The binder covers a surface of the molybdopterin synthase catalytic subunit formed by part of a helix, two strands and nearby loops. All structures and effects described here are computed, and none has been checked by experiment.

Target sequence: MPRIHVQVQTEPFDPTHESTLLLAGHPDVGAMASFVGLVRGDGGLCSMELEHYPGMTESMMTRIAESAVSRFGLLGCTIIHRVGRLTVGAPIVLVLCTAAHRGTAFAAVEFVMDWLKSRAPFWKKEEFSDGRIQWVQPREQDAHSLQRWEDGQGDSPGIASPSSPAPPSKAE

Starting binder sequence: MIIELASKGDRVLDLGFDDDPGDDTEYWVFIRNKKTGKILAAVKKVTARDLEKAVEKVKRRFGF

Predicted structure:
């Protein structure tokens, strides 16, 4: 039975610990792919504060993980996204995908990240070194990143539109 | 999808929904502070049948 773990949290995550949990008792796993998004300091960014839509953000993340499991035949999928105040260099998102083969695991991580950026809603307040503050509203990301997943698949999460909400992670 | 339905002062009434295919699209109704981004109230998933009532209840409760 595939393992799915989805969490929105303020606390840091430990990728090694999460990997151990996802792999436990799964002798059929031949590959695990991981992505850790980090807060980048581009353009003088010092820190950001994130907020999510409680219930809705988690539901969207769960649907993304379930779609990835179904589409790629994953043995496990973990998605952890942080909220609250994050400084430059801080880990912000963890995606783990386990599968029998490496190509599947890598493809699944890209799928999950493309959909997270497009569909999982977050509000983001960016603070810059010159004192500037910028609010980034949730909106649907570029439909281009989602098009690669649309063709011939019966369990696509949906057709992206230019206005779909997607809190971007600068750490990618 | 998040769509702003109404605004009053620093409060915004947001409608959230997944545009996934299906007969039973589910909706979320949020009150958000537009200066801080904080969610002040959330109504759990409702169907389209109950949406109008849920929106009106939230509007009345929060003074929209």
């Amino acid at each position: 039975m595939p393992r799915i773990h989805v969490q929105v949290q303020t606390e840091p995550f430990d990728p090694t610990h999460e990997s151990t949990l996802l792999l436990a008792g799964h002798p059929d796993v031949g590959a695990m792919a991981s992505f850790v998004g980090l807060v980048r300091g581009d353009g003088g960014l010092c820190s950001m504060e994130l907020e999510h839509y409680p219930g809705m953000t988690e539901s969207m993340m769960t649907r993304i993980a379930e779609s990835a499991v179904s589409r790629f035949g994953l043995l496990g999928c973990t998605i952890i996204h942080r909220v609250g105040r994050l400084t430059v260099g801080a880990p912000i998102v963890l995606v783990l995908c386990t599968a029998a083969h490496r190509g599947t695991a890598f493809a699944a991580v890209e799928f999950v990240m493309d959909w997270l950026k497009s569909r999982a809603p977050f509000w983001k307040k960016e603070e810059f070194s010159d004192g500037r503050i910028q609010w980034v509203q949730p909106r649907e990301q570029d439909a281009h990143s989602l098009q690669r997943w649309e063709d011939g698949q019966g369990d696509s999460p949906g057709i992206a539109s230019p206005s779909s909400p997607a809190p971007p992670s600068k750490a990618e | 999808m998040i769509i702003e339905l109404a605004s009053k002062g620093d409060r915004v009434l947001d409608l959230g929904f997944d545009d996934d295919p299906g007969d039973d699209t589910e909706y979320w109704v949020f009150i958000r502070n537009k200066k801080t981004g904080k969610i002040l109230a959330a109504v759990k998933k409702v169907t389209a049948r109950d949406l109008e009532k849920a929106v009106e209840k939230v509007k009345r409760r929060f003074g929209f």

The starting design, a 64-residue minibinder, has no reliably predicted position on the target. Each candidate is built on the best design so far, and substitutions always refer to the binder.

Compared with the starting design, the binder carrying Gly37→Lys shows a large gain in predicted affinity. The complex takes on a defined arrangement, with this loop lysine lying against target Glu51, Trp123 and Trp135. Unlike glycine, lysine probably offers both a hydrocarbon stretch for the tryptophan rings and a positive charge suited to the nearby glutamate. Lys37 is carried forward.

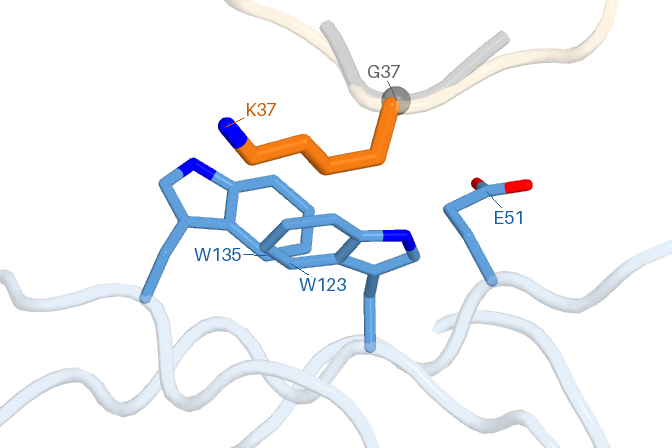
Gly37→Lys is shown beside target Glu51, Trp123 and Trp135, with the old residue in gray, the new one in orange and the target's residues in blue. Here and below, any dashes link polar atoms that lie close in one sampled model; some don't hold up in repeat predictions, and the text doesn't count them.

The predicted interface for Met1→Asn + Asp14→Glu + Thr36→Leu + Glu52→Asp is far worse than that of the best design so far, and the binder loses its defined placement. Asp14, on the second strand, had packed against target Tyr53 and hydrogen-bonded to it, whereas Met1 and Thr36 only grazed the target and Glu52 made no lasting contact. A longer acid could misalign that bond, but this candidate cannot separate the four effects.

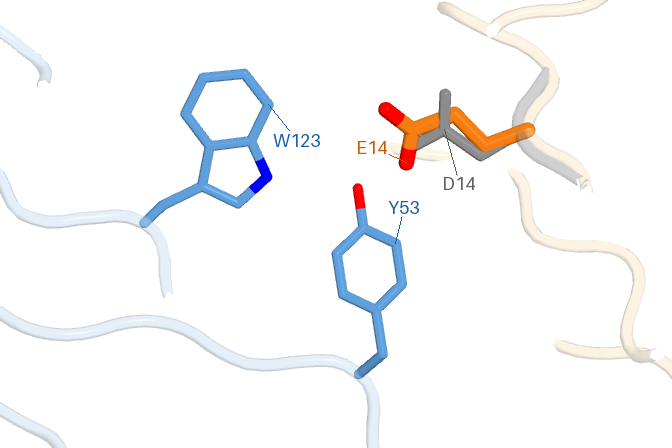
Asp14→Glu is shown with target Tyr53 and Trp123.

The Asp20→Glu substitution sharply reduces predicted affinity, leaving the binder's position uncertain. Asp20 lies in a loop with no persistent contact to the target, so the contacts do not explain why one extra methylene costs so much here.

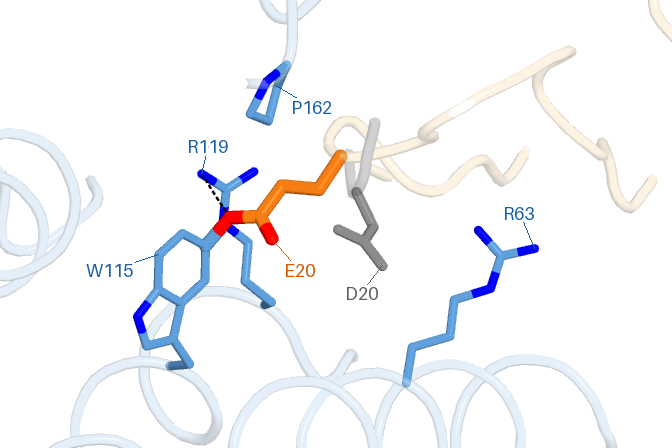
Asp20→Glu is shown with target Arg63, Trp115, Arg119 and Pro162.

In the modelled complex, the Arg32→Glu variant binds far less favorably than the best design so far and finds no settled position. From the third strand, Arg32 had hydrogen-bonded to target Tyr53 and rested against target Trp123. Glutamate is shorter and oppositely charged, and presumably cannot serve both aromatic residues as the flat, positive guanidinium group does.

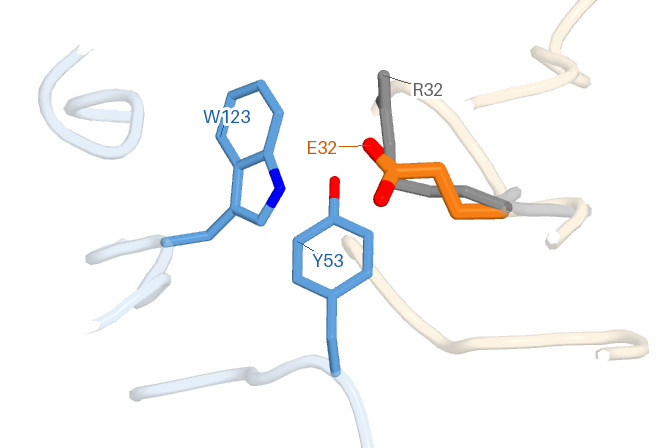
Arg32→Glu is shown with target Tyr53 and Trp123.

Relative to the best design so far, the binder carrying Leu5→Val + Lys38→Arg + Ile39→Arg + Glu52→Ser shows a large loss of predicted affinity and cannot be placed reliably. Two interface loop residues are replaced: Lys38, which formed a salt bridge with target Glu51, and Ile39, which sat against target Tyr53 and Pro54. Leu5 and Glu52 had no stable contacts. Putting a charge on the nonpolar site of Ile39 is a plausible cause, though it is not tested alone.

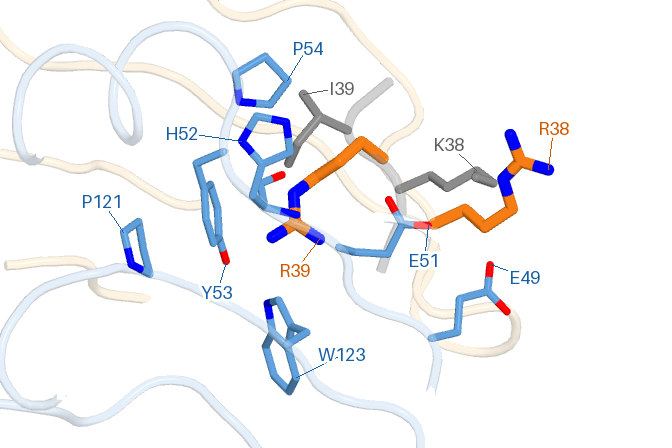
Ile39→Arg and Lys38→Arg are shown with target residues including Glu51, Tyr53 and Pro54.

For Lys37→Arg, the predicted interface is worse than that of the best design so far. Arginine meets the same target residues, Glu51, Trp123 and Trp135, but the binder shifts. Since charge and partners are preserved, the slimmer tip of lysine may simply fit better.

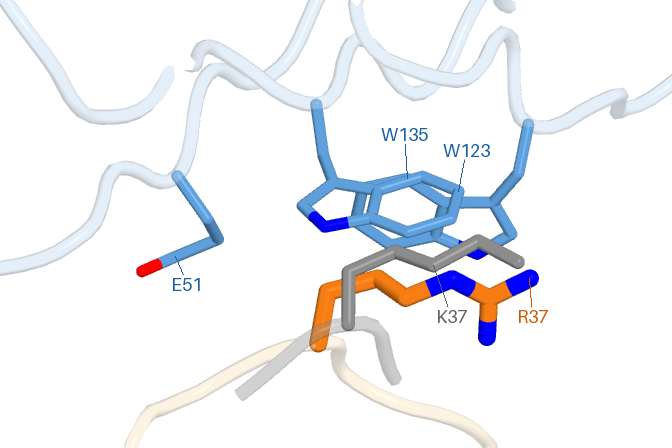
Lys37→Arg is shown with target Glu51, Trp123 and Trp135.

The Ile2→Leu substitution greatly reduces predicted affinity, and no dependable arrangement remains. Ile2, on the first strand, had nestled against target Tyr53, Met56 and Pro121. Leucine is similarly hydrophobic but branches farther from the backbone, which suggests that shape matters here, perhaps along with isoleucine's preference for strands.

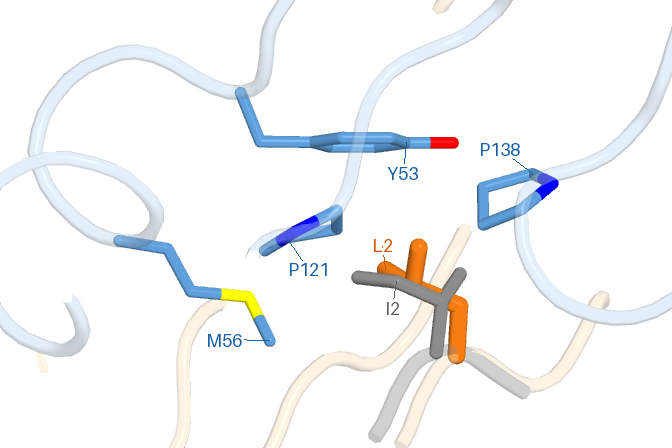
Ile2→Leu is shown with target Tyr53, Met56, Pro121 and Pro138.

The Tyr27→Gln variant is computed to bind less favorably than the best design so far. Neither residue contacts the target consistently from this loop position, yet the binder moves. Its Glu26 gains a hydrogen bond to target Ser59 and contact with target Arg63, while its Lys38 loses the salt bridge to target Glu51. The effect therefore appears indirect.

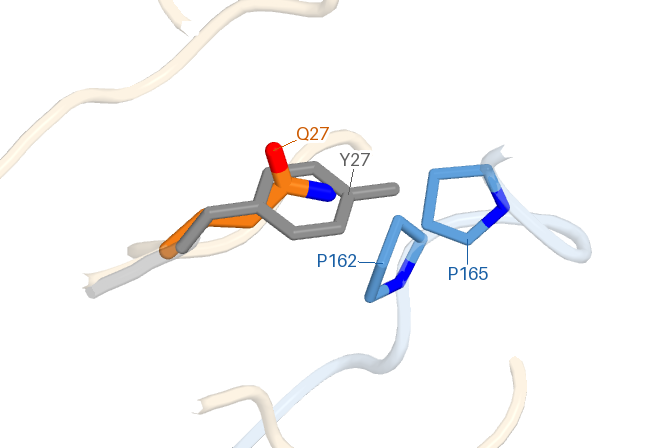
Tyr27→Gln is shown with target Pro162 and Pro165.

Against the best design so far, the binder carrying Leu5→Arg shows a steep drop in predicted affinity and has no clear placement. Leu5 belongs to the first strand and had no regular target partner, so lost contacts are not the explanation. A charge here might disturb the binder's own packing.

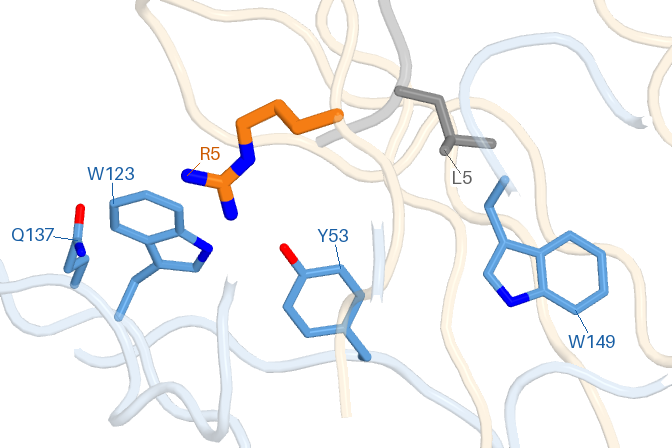
Leu5→Arg is shown with target Tyr53, Trp123, Gln137 and Trp149.

The interface predicted for Ile2→Gln is much worse than that of the best design so far, with the binder again unplaced. A polar amide replaces the hydrocarbon that met target Tyr53, Met56 and Pro121. Taken with the leucine result, this suggests that the site needs both the nonpolar character and the shape of isoleucine.

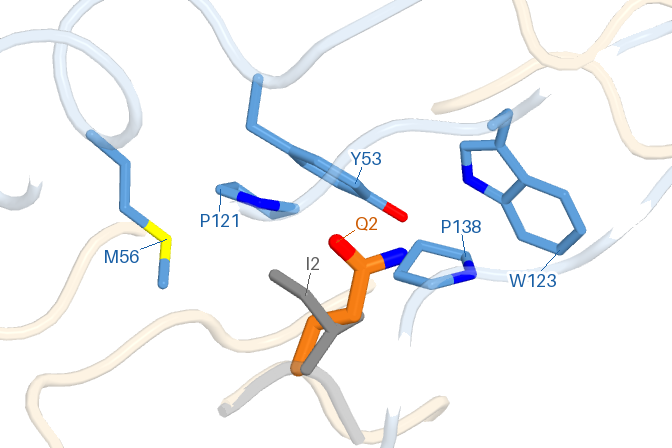
Ile2→Gln is shown with target residues including Tyr53, Met56 and Pro121.

The Arg32→Trp substitution strongly lowers predicted affinity and leaves the complex ill-defined. Although target Tyr53 and Trp123 are aromatic, a rigid, neutral indole apparently cannot reproduce arginine's hydrogen bond to the first and packing against the second. As with glutamate, both the flexible reach and the positive charge are lost.

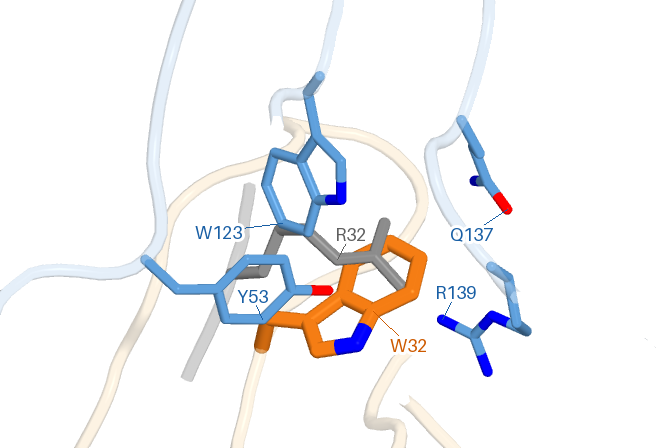
Arg32→Trp is shown with target Tyr53, Trp123, Gln137 and Arg139.

In the model, the Thr25→Asn + Lys37→Arg + Ala48→Met + Leu51→Tyr variant binds far less favorably than the best design so far. Binder positions 25, 48 and 51 have no lasting target contacts before or after. Arg37 keeps target Trp123 and Trp135 but loses target Glu51. As the binder shifts, its Asp19 gives up a salt bridge to target Arg119 and its Glu26 gains a hydrogen bond to target Ser59. Arg37 is unfavorable alone and may account for part of the loss.

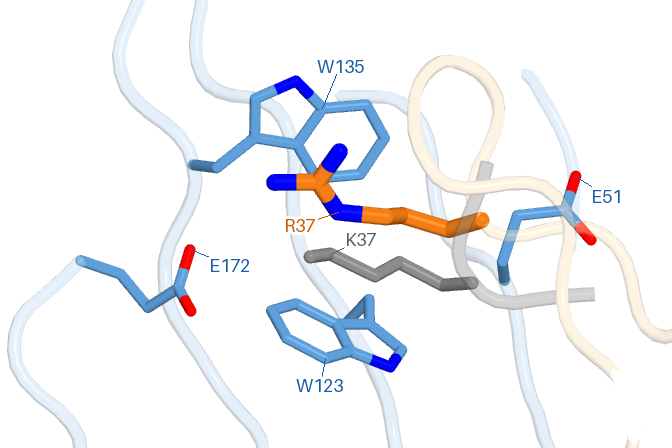
Lys37→Arg is shown with target Glu51, Trp123, Trp135 and Glu172.

Compared with the best design so far, the binder carrying Glu52→Asp shows a loss of predicted affinity. Neither acid holds a contact with the target from this helical position, although the binder shifts. Aspartate is less favorable in helices, which could contribute, but the contacts offer no explanation.

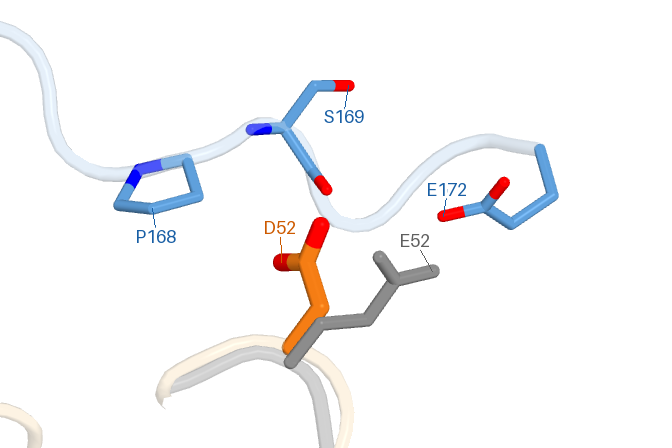
Glu52→Asp is shown with target Pro168, Ser169 and Glu172.

With Gly16→Asp + Asp19→Phe + Leu51→Met + Glu52→Gln, the predicted interface is far worse than that of the best design so far, and the binder's placement becomes unreliable. Loop residue Asp19 had packed against target Arg119 and formed a salt bridge with it, which phenylalanine cannot do. Gly16 had only brushed target Met56, and the two helical residues had no stable contacts. The lost ion pair is one possible cause among four changes.

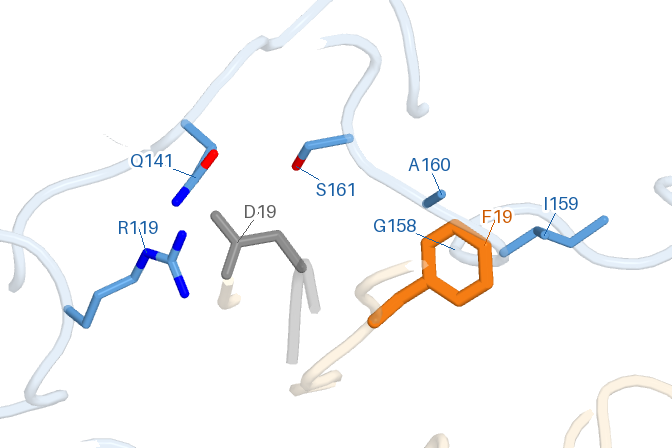
Asp19→Phe is shown with target residues including Arg119, Gln141 and Gly158.

The Phe17→Trp substitution cuts predicted affinity severely, and no settled arrangement is found. Phe17, on the second strand, had made only marginal contact with target Met56. The larger ring may crowd its surroundings, but so slight a contact does little to explain the result.

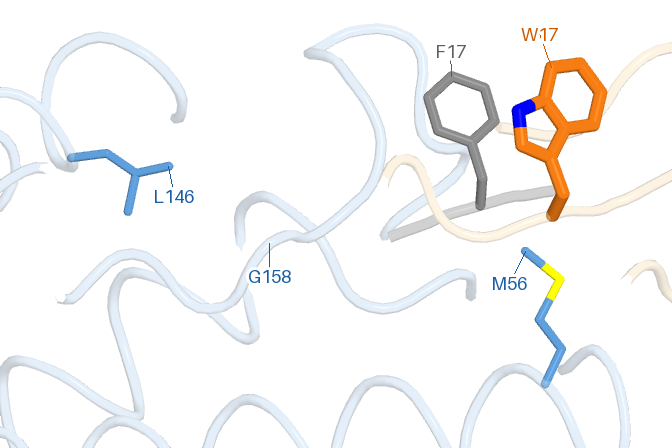
Phe17→Trp is shown with target Met56, Leu146 and Gly158.

In the computed complex, the Asp18→Val variant binds more favorably than the best design so far. Asp18 had lain against Met60 and Arg63 of the target helix, forming a salt bridge with the latter. Valine gives up that bridge, keeps both packing contacts and adds target Met56, while a shift lets binder Glu26 hydrogen-bond to target Ser59. A small nonpolar group seems to suit this methionine-rich face better than a charge does. Val18 is carried forward.

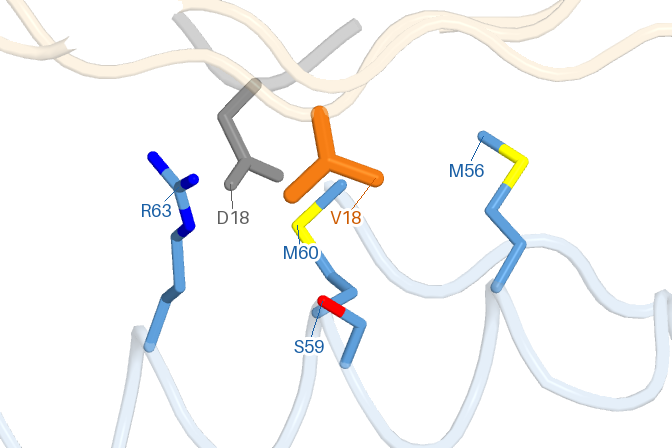
Asp18→Val is shown with target Met56, Ser59, Met60 and Arg63.

Relative to the best design so far, the binder carrying Asp20→Glu + Tyr27→Phe + Val29→Leu + Lys35→Glu shows a gain in predicted affinity. Asp20 had just grazed target Arg63, whereas Glu20 lies against target Gly158 and Ile159, forms a backbone-to-backbone hydrogen bond with Gly158 and hydrogen-bonds to target Ser164. Phe27 meets target Pro167, where the tyrosine had no steady partner. Position 29 still lacks a stable contact, and position 35 keeps its backbone hydrogen bond to target Trp135.

The binder also shifts, bringing its Met1 against target Ser161 and Pro162 and its Leu15 against target Pro167. Binder Val18 loses target Met56, and binder Glu26 loses its bonds to target Ser59 and Arg63. Engagement of the target's proline-rich tail plausibly outweighs these losses, but no single substitution can be credited, and Asp20→Glu alone was strongly unfavorable in an earlier background. All four are retained.

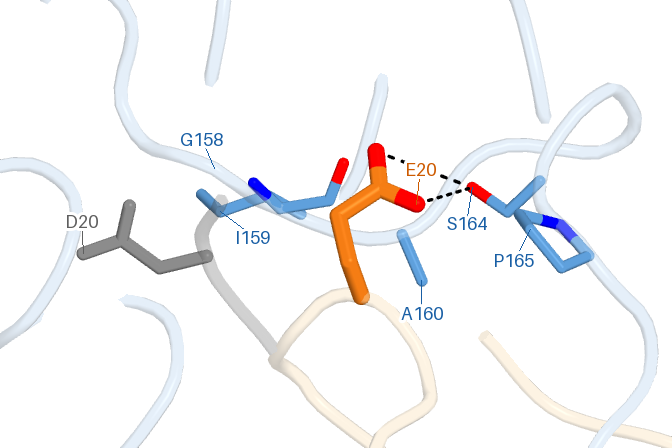
Asp20→Glu is shown with target Gly158, Ile159, Ala160, Ser164 and Pro165.

This last candidate is the best overall, with a confidently modelled interface and far better predicted binding than the starting design. It carries Asp18→Val + Asp20→Glu + Tyr27→Phe + Val29→Leu + Lys35→Glu + Gly37→Lys.

Final binder sequence: MIIELASKGDRVLDLGFVDEPGDDTEFWLFIRNKETKKILAAVKKVTARDLEKAVEKVKRRFGF

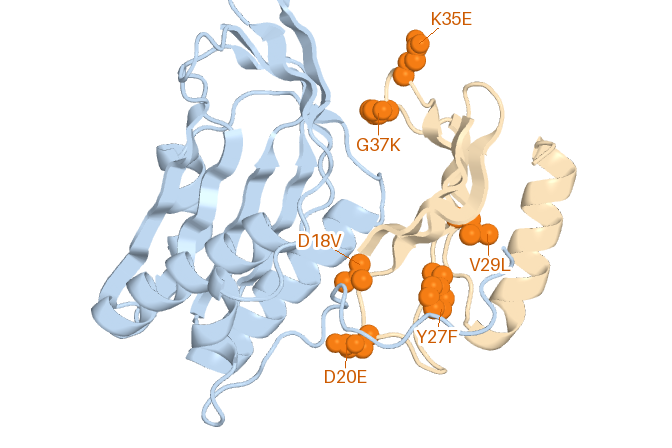
The final complex is shown with the target in pale blue, the binder in pale orange and the side chains that differ from the start as orange spheres.

The predictions favor a binder that meets target Glu51, Trp123 and Trp135 with long, positive side chains: lysine rather than arginine at 37, Arg32 between target Tyr53 and Trp123, and Lys38 paired with Glu51. Around target Tyr53, Pro54 and Met56 they favor well-fitted nonpolar residues, notably Ile2, accompanied in the final model by Trp28, Phe30, Ile39 and a hydrogen bond from Asp14. On the target helix they prefer valine to aspartate at binder position 18, with neighboring Asp19 now pairing with target Arg63. The target's tail is met by binder Glu20 and by nonpolar residues including Leu15, Phe17 and Phe27, although these contacts are less well tested and such a tail may be flexible.

The predictions disfavor leucine or glutamine at binder position 2, glutamate or tryptophan at 32, and tryptophan at 17. They also argue against treating residues without target contacts as free to change, since Leu5→Arg, Tyr27→Gln and Glu52→Asp each lower predicted affinity.